The site on this target, a HEPN domain-containing protein from Euryarchaeota, posed a problem of mixed chemistry. Its largely helical surface set aliphatic and aromatic side chains beside acidic ones, so a partner had to cover nonpolar groups while accommodating nearby charge. An 84-residue minibinder was edited in steps, each made on the best design so far, the incumbent. All structures and binding effects described here were computed rather than measured.

Target sequence: MTSIEDCFKEKMLRRVAPSVEKANESLNLAASYLDEAQQVAGLGARRISLTGAYMAWFHAARAVLFRDGIREKSHYCIELYLNHYAQSGDLEEEWVLMFSRMRTQRHESQYSFGPAPTTTEVLAAVEHAGQFIERIRRLLSETSRREWR

Starting binder: SVFTPSESRGLFFRGILDYLIARAEKEPELAEFFQAVFARVARKYTIPQLRKALAYLQAKPPSPTREPFKAVLRRVIAEKKAAQ

The two are predicted to dock like this:
């Protein structure tokens, strides 16, 4: 699966009723994950805090999908959807690259016996999640809802 | 993901709960502090999610460390019901 069109063809992205209300709820959920991740990072819960940072990223990205009337079944297809905004110049490509890295890191952390993330890595992940939430708020305020055939 | 957003939220909460209980077990002199952190986090969750966490703890053998965390869950549930 290599394109947003493939995602729709394979039902990994589906058209649903657009909802600003659900988009706002998703951003609030992202903020809650971020706050909880910050709290437990201070207590040394590095794996849980990193997971919370990832969930903040995903729910912030999903706010764009909710606003645009998209339901996802694939996290990779969320990445491709964000890349569509980067290709139009509405989102910096660096955010899509960081989303891709966070998605890969979450998968490896969830099923890996490798070492726990360092405190520095956790604090950076939490900081970047906060910046991403704010960037998505601006994206939604600066752009009109996208419609898909 | 094999879990719905609500299930993922609940599993994340359970992870925090298990961690704080483990810290309270290892550092009993700080148990009330960990209980307070837990209460603050728990207020961000729905009554059904809090009830699932309570049931999870009730399925385990009673312990002096876990019982105060059950009490926190009951208190937060009661607070949320009173605010409805």
């Amino acid at each position: 699966m290599t394109s947003i069109e493939d995602c729709f063809k394979e039902k990994m992205l589906r058209r649903v009723a657009p909802s600003v209300e659900k988009a706002n709820e998703s951003l609030n959920l992202a903020a809650s994950y971020l706050d909880e991740a910050q709290q437990v990072a201070g207590l040394g819960a590095r794996r849980i805090s990193l997971t919370g940072a990832y969930m903040a990223w995903f729910h912030a990205a999903r706010a764009v999908l909710f606003r645009d009337g998209i339901r996802e079944k694939s996290h990779y297809c969320i990445e491709l959807y964000l890349n569509h905004y980067a290709q139009s110049g509405d989102l910096e490509e660096e955010w899509v690259l960081m989303f891709s890295r966070m998605r890969t890191q979450r998968h490896e952390s969830q099923y890996s016996f490798g070492p726990a993330p360092t405190t520095t890595e956790v604090l950076a992940a939490v900081e970047h999640a906060g910046q991403f939430i704010e960037r998505i708020r601006r994206l939604l305020s600066e752009t009109s809802r996208r419609e898909w055939r | 993901s094999v879990f719905t957003p609500s299930e993922s939220r609940g599993l994340f909460f359970r992870g925090i709960l298990d961690y704080l209980i483990a810290r309270a077990e290892k550092e009993p002199e700080l148990a009330e502090f960990f209980q307070a952190v837990f209460a603050r986090v728990a207020r961000k969750y729905t009554i059904p999610q809090l009830r699932k966490a309570l049931a999870y703890l009730q399925a385990k053998p009673p312990s002096p460390t876990r019982e105060p965390f059950k009490a926190v869950l009951r208190r937060v549930i009661a607070e949320k019901k009173a605010a409805q």

## Step 1: R40L

Binder R40, in helix 2, only grazed target Q39. The edit R40L was flagged for lower predicted affinity. The leucine found no steady partner, and so small a change in contacts did not explain the loss.

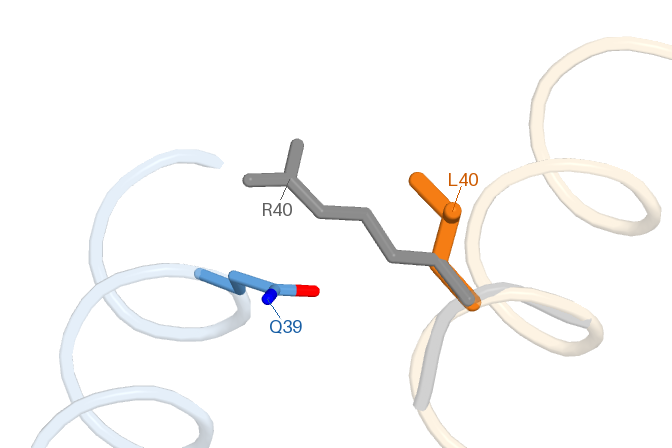
R40L beside target Q39, with the old side chain in gray, the new in orange and target residues in blue. These views use one predicted model apiece and draw its polar contacts as dashes; the description keeps to bonds found in a majority of the models.

## Step 2: V37Y

Binder V37, also in helix 2, rested against target L43. For V37Y, the computed verdict on binding was neutral, and the incumbent stayed. The binder took a different pose, with the tyrosine against target E93 and L97, so the tie said little about how the original site would accept a ring.

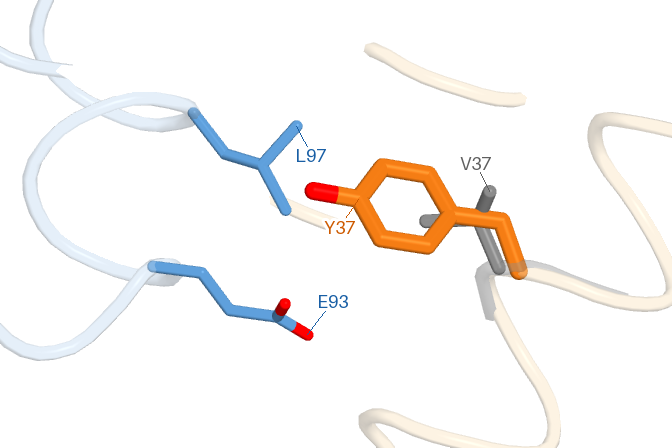
V37Y with target E93 and L97, the old binder laid onto the new pose.

## Step 3: Y19Q

Binder Y19, in helix 1, hydrogen-bonded to the backbone of target L43 and lay against L43, A45 and I48. Compared with the incumbent, the Y19Q variant showed a large loss of predicted affinity. Glutamine kept only the packing on A45 and I48, while binder I16, V41 and K44 also lost contacts. A flexible amide was probably a poor substitute for a broad ring on this nonpolar patch.

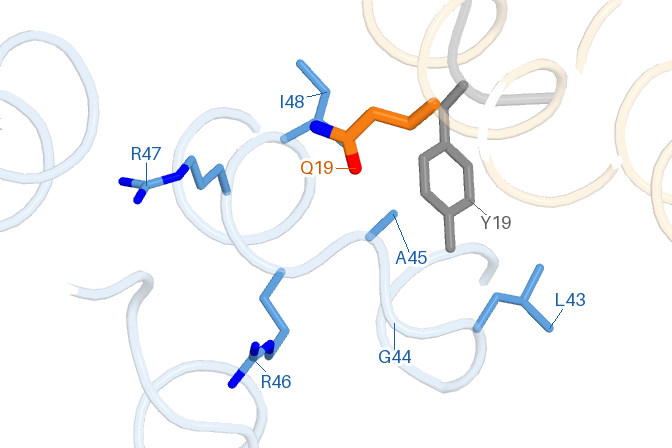
Y19Q with target L43 through I48.

## Step 4: R40F

The edit R40F placed an aromatic ring where the binder's arginine brushed target Q39. Calculations indicated that it disfavored complex formation. Like leucine, phenylalanine made no lasting contact. Both results suggested that this position suited a charged, water-compatible side chain better than a hydrophobic one, although the contacts offered no mechanism.

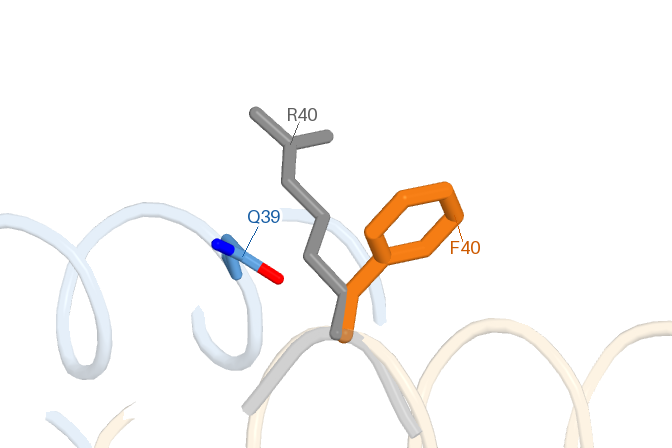
R40F beside target Q39.

## Step 5: R9F and V37F

Binder R9, in helix 1, lay against target L29 and Y33, made a backbone hydrogen bond with Y33 and formed a salt bridge with E36; binder V37 touched target L43. Of the incumbent and the variant carrying R9F and V37F, the incumbent was by far the better predicted binder. The variant could not be placed reliably. Removing the salt bridge was a plausible cause, but the two edits could not be separated.

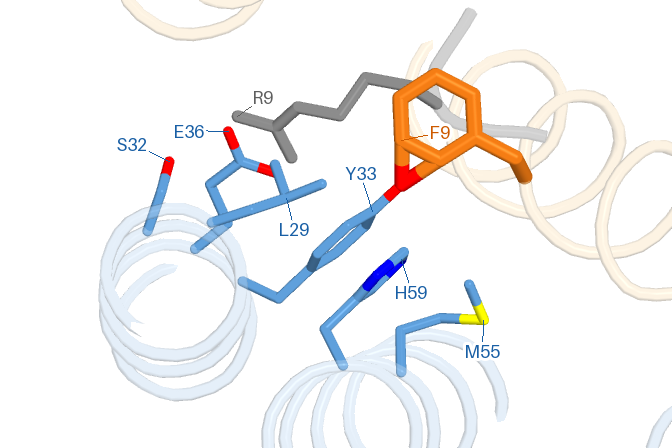
R9F with target L29, S32, Y33, E36, M55 and H59.

## Step 6: R23A and F34Y

Binder R23, in helix 1, hydrogen-bonded to the backbone of target L43, whereas F34, in helix 2, had no steady partner. Grafting R23A and F34Y onto the incumbent improved its modelled grip, and both were carried forward. The alanine made no steady contact, and the tyrosine lightly touched L43. Binder Y19 gained target G44, while V37 lost L43. The arginine's hydrogen bond was apparently dispensable in this combination, but neither edit could be credited alone.

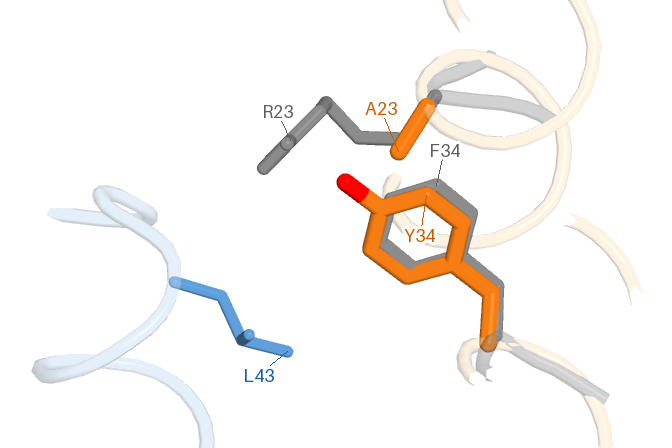
R23A and F34Y around target L43.

## Step 7: F12Y

Binder F12, in helix 1, nestled among target Y33, E36, I48, T51 and G52. With F12Y, predicted affinity registered as essentially flat, and the edit was not kept. Tyrosine retained all that packing except E36 and added a hydrogen bond to the I48 backbone, but binder Y19 no longer packed against target L43 and G44. The gain and losses may have cancelled.

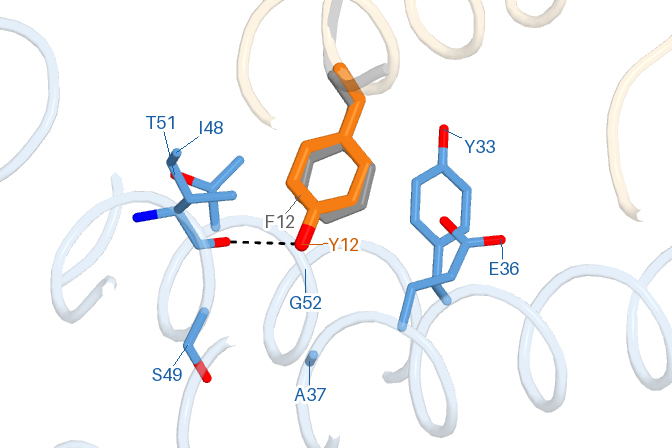
F12Y among target Y33, E36, I48, T51 and G52.

## Step 8: G15S

Binder G15, in helix 1, made only glancing contact with target I48. The computed verdict on G15S was favorable, and this variant became the incumbent. Serine packed against I48, although binder Y19 lost target G44. A small side chain probably filled space that glycine had left empty, and may also have steadied the helix.

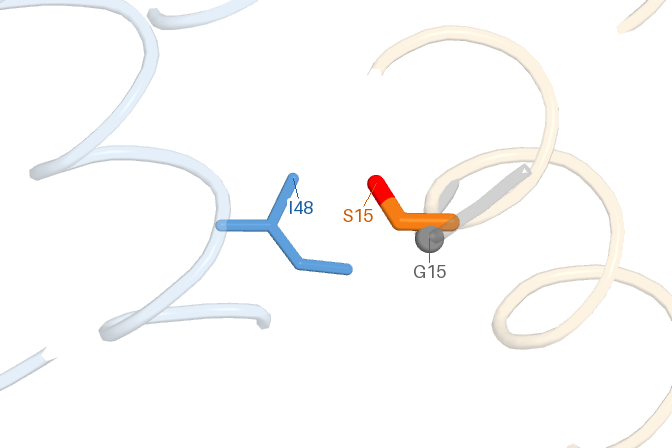
G15S beside target I48.

## Step 9: R9S

The edit R9S shortened the binder arginine that spanned target L29, Y33 and E36. Relative to the incumbent, the variant suffered a large drop in predicted affinity. The pose changed, leaving serine only brushing target E127. This single edit suggested that the arginine anchored the complex, with its long chain covering nonpolar surface and its charge pairing with E36.

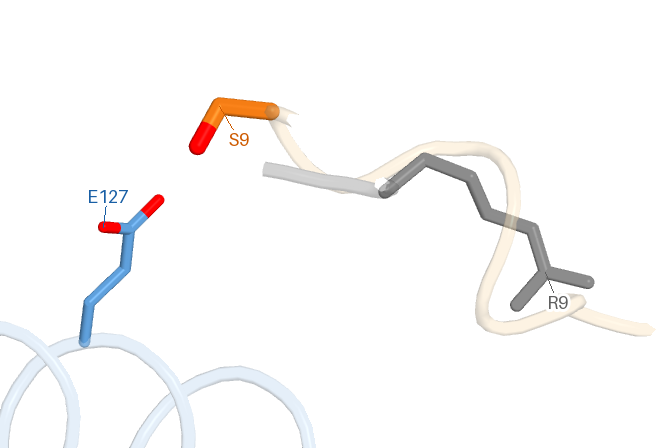
R9S with target E127, the old binder laid onto the new pose.

## Step 10: R9E and F12E

The edits R9E and F12E put acids in place of the binder arginine paired with target E36 and the ring lying among target Y33, I48 and G52. According to the calculations, they strongly disfavored the complex. No dependable pose emerged. Repulsion from E36 and burial of charge in a largely nonpolar pocket were both plausible, though their shares were unknown.

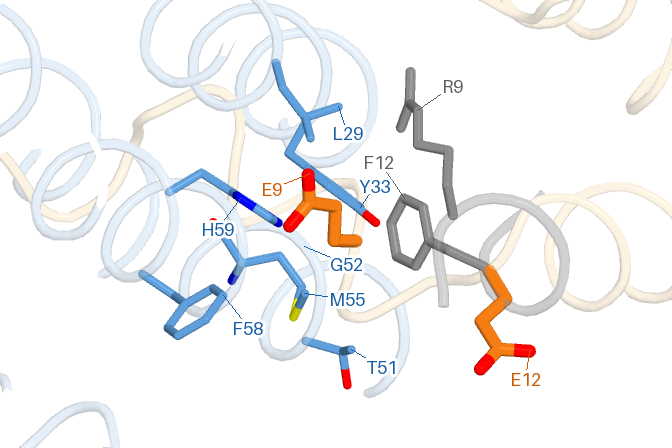
R9E and F12E near target L29, Y33, T51, G52 and M55, the variant laid onto the earlier design's pose.

## Step 11: K44E

Binder K44, in helix 2, packed against target D35 and formed a salt bridge with it. Between the incumbent and the K44E variant, the prediction heavily favored the incumbent. Glutamate merely skimmed target S32 and E36, and binder Y19 lost a hydrogen bond to the backbone of target A45. Reversing the charge beside two target acids probably turned attraction into repulsion.

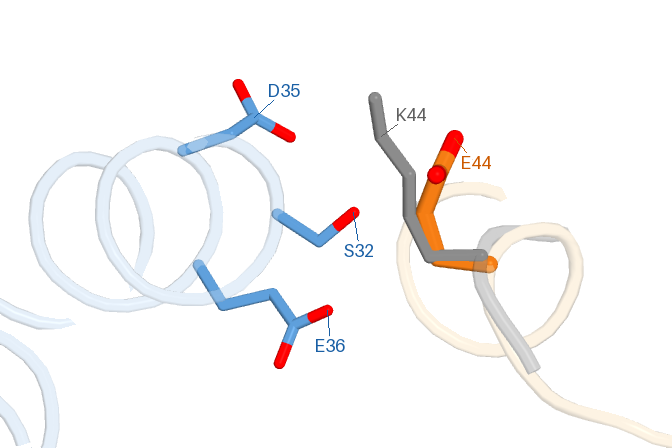
K44E with target S32, D35 and E36.

## Step 12: Y45W

Binder Y45, in a loop, lay against target E36 and hydrogen-bonded to it. Introducing Y45W greatly loosened the incumbent's modelled grip. The variant's position on the target was uncertain, so no new contacts could be assigned. Tryptophan lacks the hydroxyl and is bulkier, and either difference might have disrupted the fit at E36.

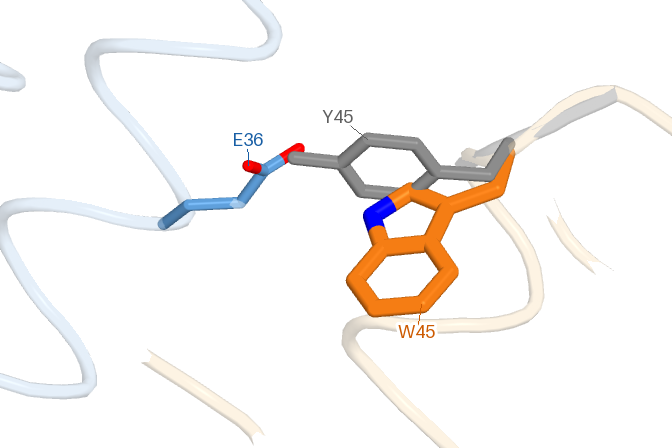
Y45W beside target E36, the variant laid onto the earlier design's pose.

## Step 13: Y19H

Binder Y19 now hydrogen-bonded to the backbones of target L43 and A45 and packed against A45 and I48. For Y19H, predicted affinity came out about level, and the incumbent remained. The binder adopted another pose, in which histidine hydrogen-bonded to target S100 and lay against S100 and R101. The tie therefore did not show that histidine could fill tyrosine's original role.

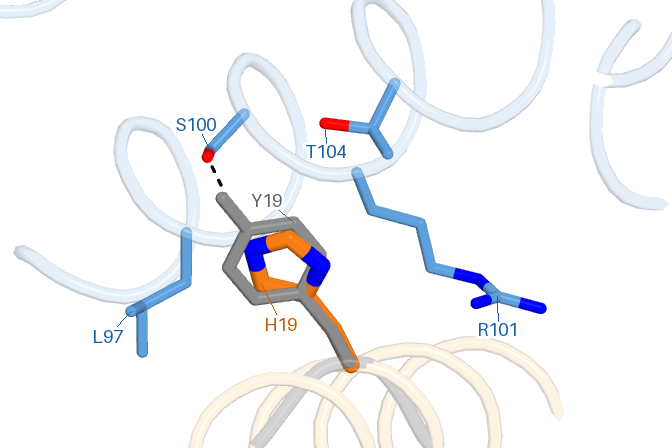
Y19H with target L97, S100, R101 and T104, the old binder laid onto the new pose.

## Step 14: F33K

Binder F33, in helix 2, leaned on target L43. For F33K, the predicted effect on binding was favorable, and the edit was carried forward. Lysine scarcely touched L43, but binder Y34 and V37 both now packed against it. Removing the ring may have let these neighbors settle onto the leucine.

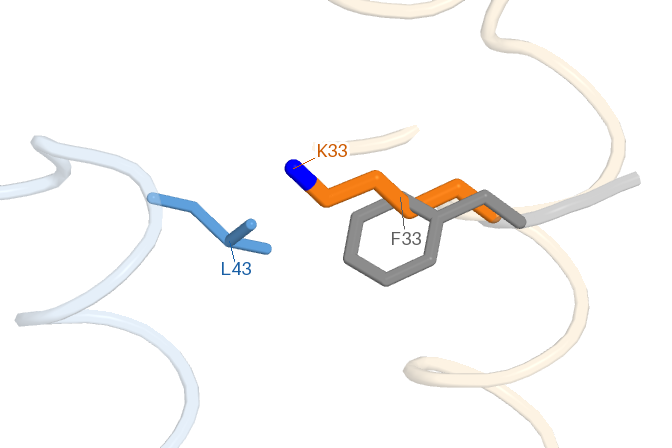
F33K beside target L43.

## Step 15: F12I

The edit F12I substituted a branched aliphatic chain for the binder ring enclosed by target Y33, E36, I48, T51 and G52. Against the incumbent, the variant showed a loss of predicted affinity. The pose changed, bringing isoleucine to target M98 and H128. Since tyrosine had been tolerated, the pocket seemed to call for a flat ring, with hydrophobicity alone insufficient.

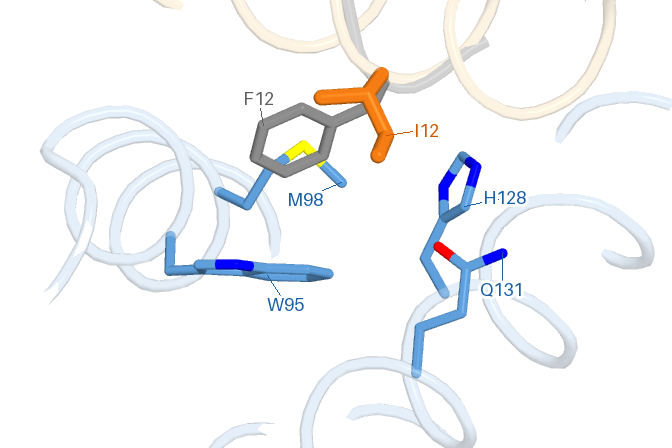
F12I with target W95, M98, H128 and Q131, the old binder laid onto the new pose.

## Step 16: Y19F

The edit Y19F removed the hydroxyl from the binder tyrosine that hydrogen-bonded to the backbones of target L43 and A45. Calculations indicated that it was roughly neutral toward complex formation, and it was not adopted. Phenylalanine lost both bonds but packed against target L43, G44, A45 and I48. Taken with the glutamine result, this suggested that the ring mattered more than the hydrogen bonds in this pose.

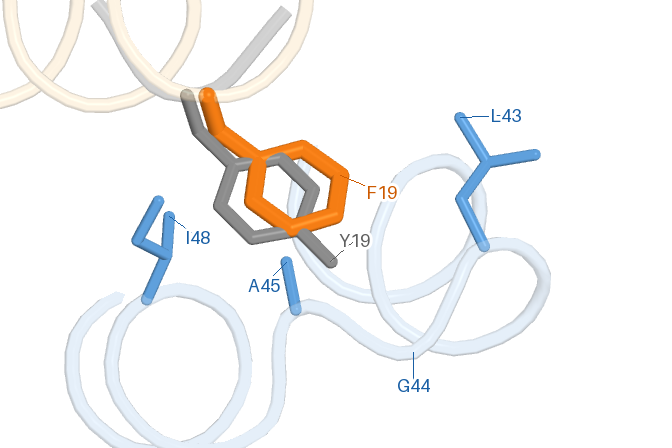
Y19F with target L43, G44, A45 and I48.

## The resulting design

The best design carried G15S, R23A, F33K and F34Y. Its interface was modelled with confidence, and its predicted binding was far better than that of the starting binder.

Final binder: SVFTPSESRGLFFRSILDYLIAAAEKEPELAEKYQAVFARVARKYTIPQLRKALAYLQAKPPSPTREPFKAVLRRVIAEKKAAQ

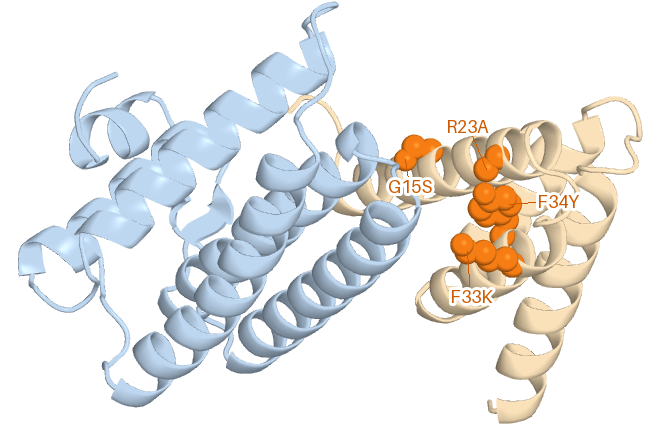
The whole final complex, with the target in pale blue, the binder in pale orange and side chains that differ from the start as orange spheres.

At the acidic part of the site, the predictions favored arginine at binder position 9 and tyrosine at 45, both engaging target E36, and lysine at 44 paired with target D35. On the nonpolar surface, they favored phenylalanine or tyrosine at binder positions 12 and 19, with serine at 15 against target I48. Binder Y34 and V37 covered target L43, in a design that did better with lysine than phenylalanine at 33. Binder I16 and V41 added packing on target V40 and E36, respectively, but were never varied.

The predictions argued against placing acids opposite target D35 and E36, shortening binder R9, enlarging Y45 to tryptophan, giving up the ring at 12 or 19, and making position 40 hydrophobic. Overall, they favored a binder that met the target's acids with positive charge and a hydrogen-bond donor, and covered the neighboring nonpolar surface with well-fitted aromatic rings.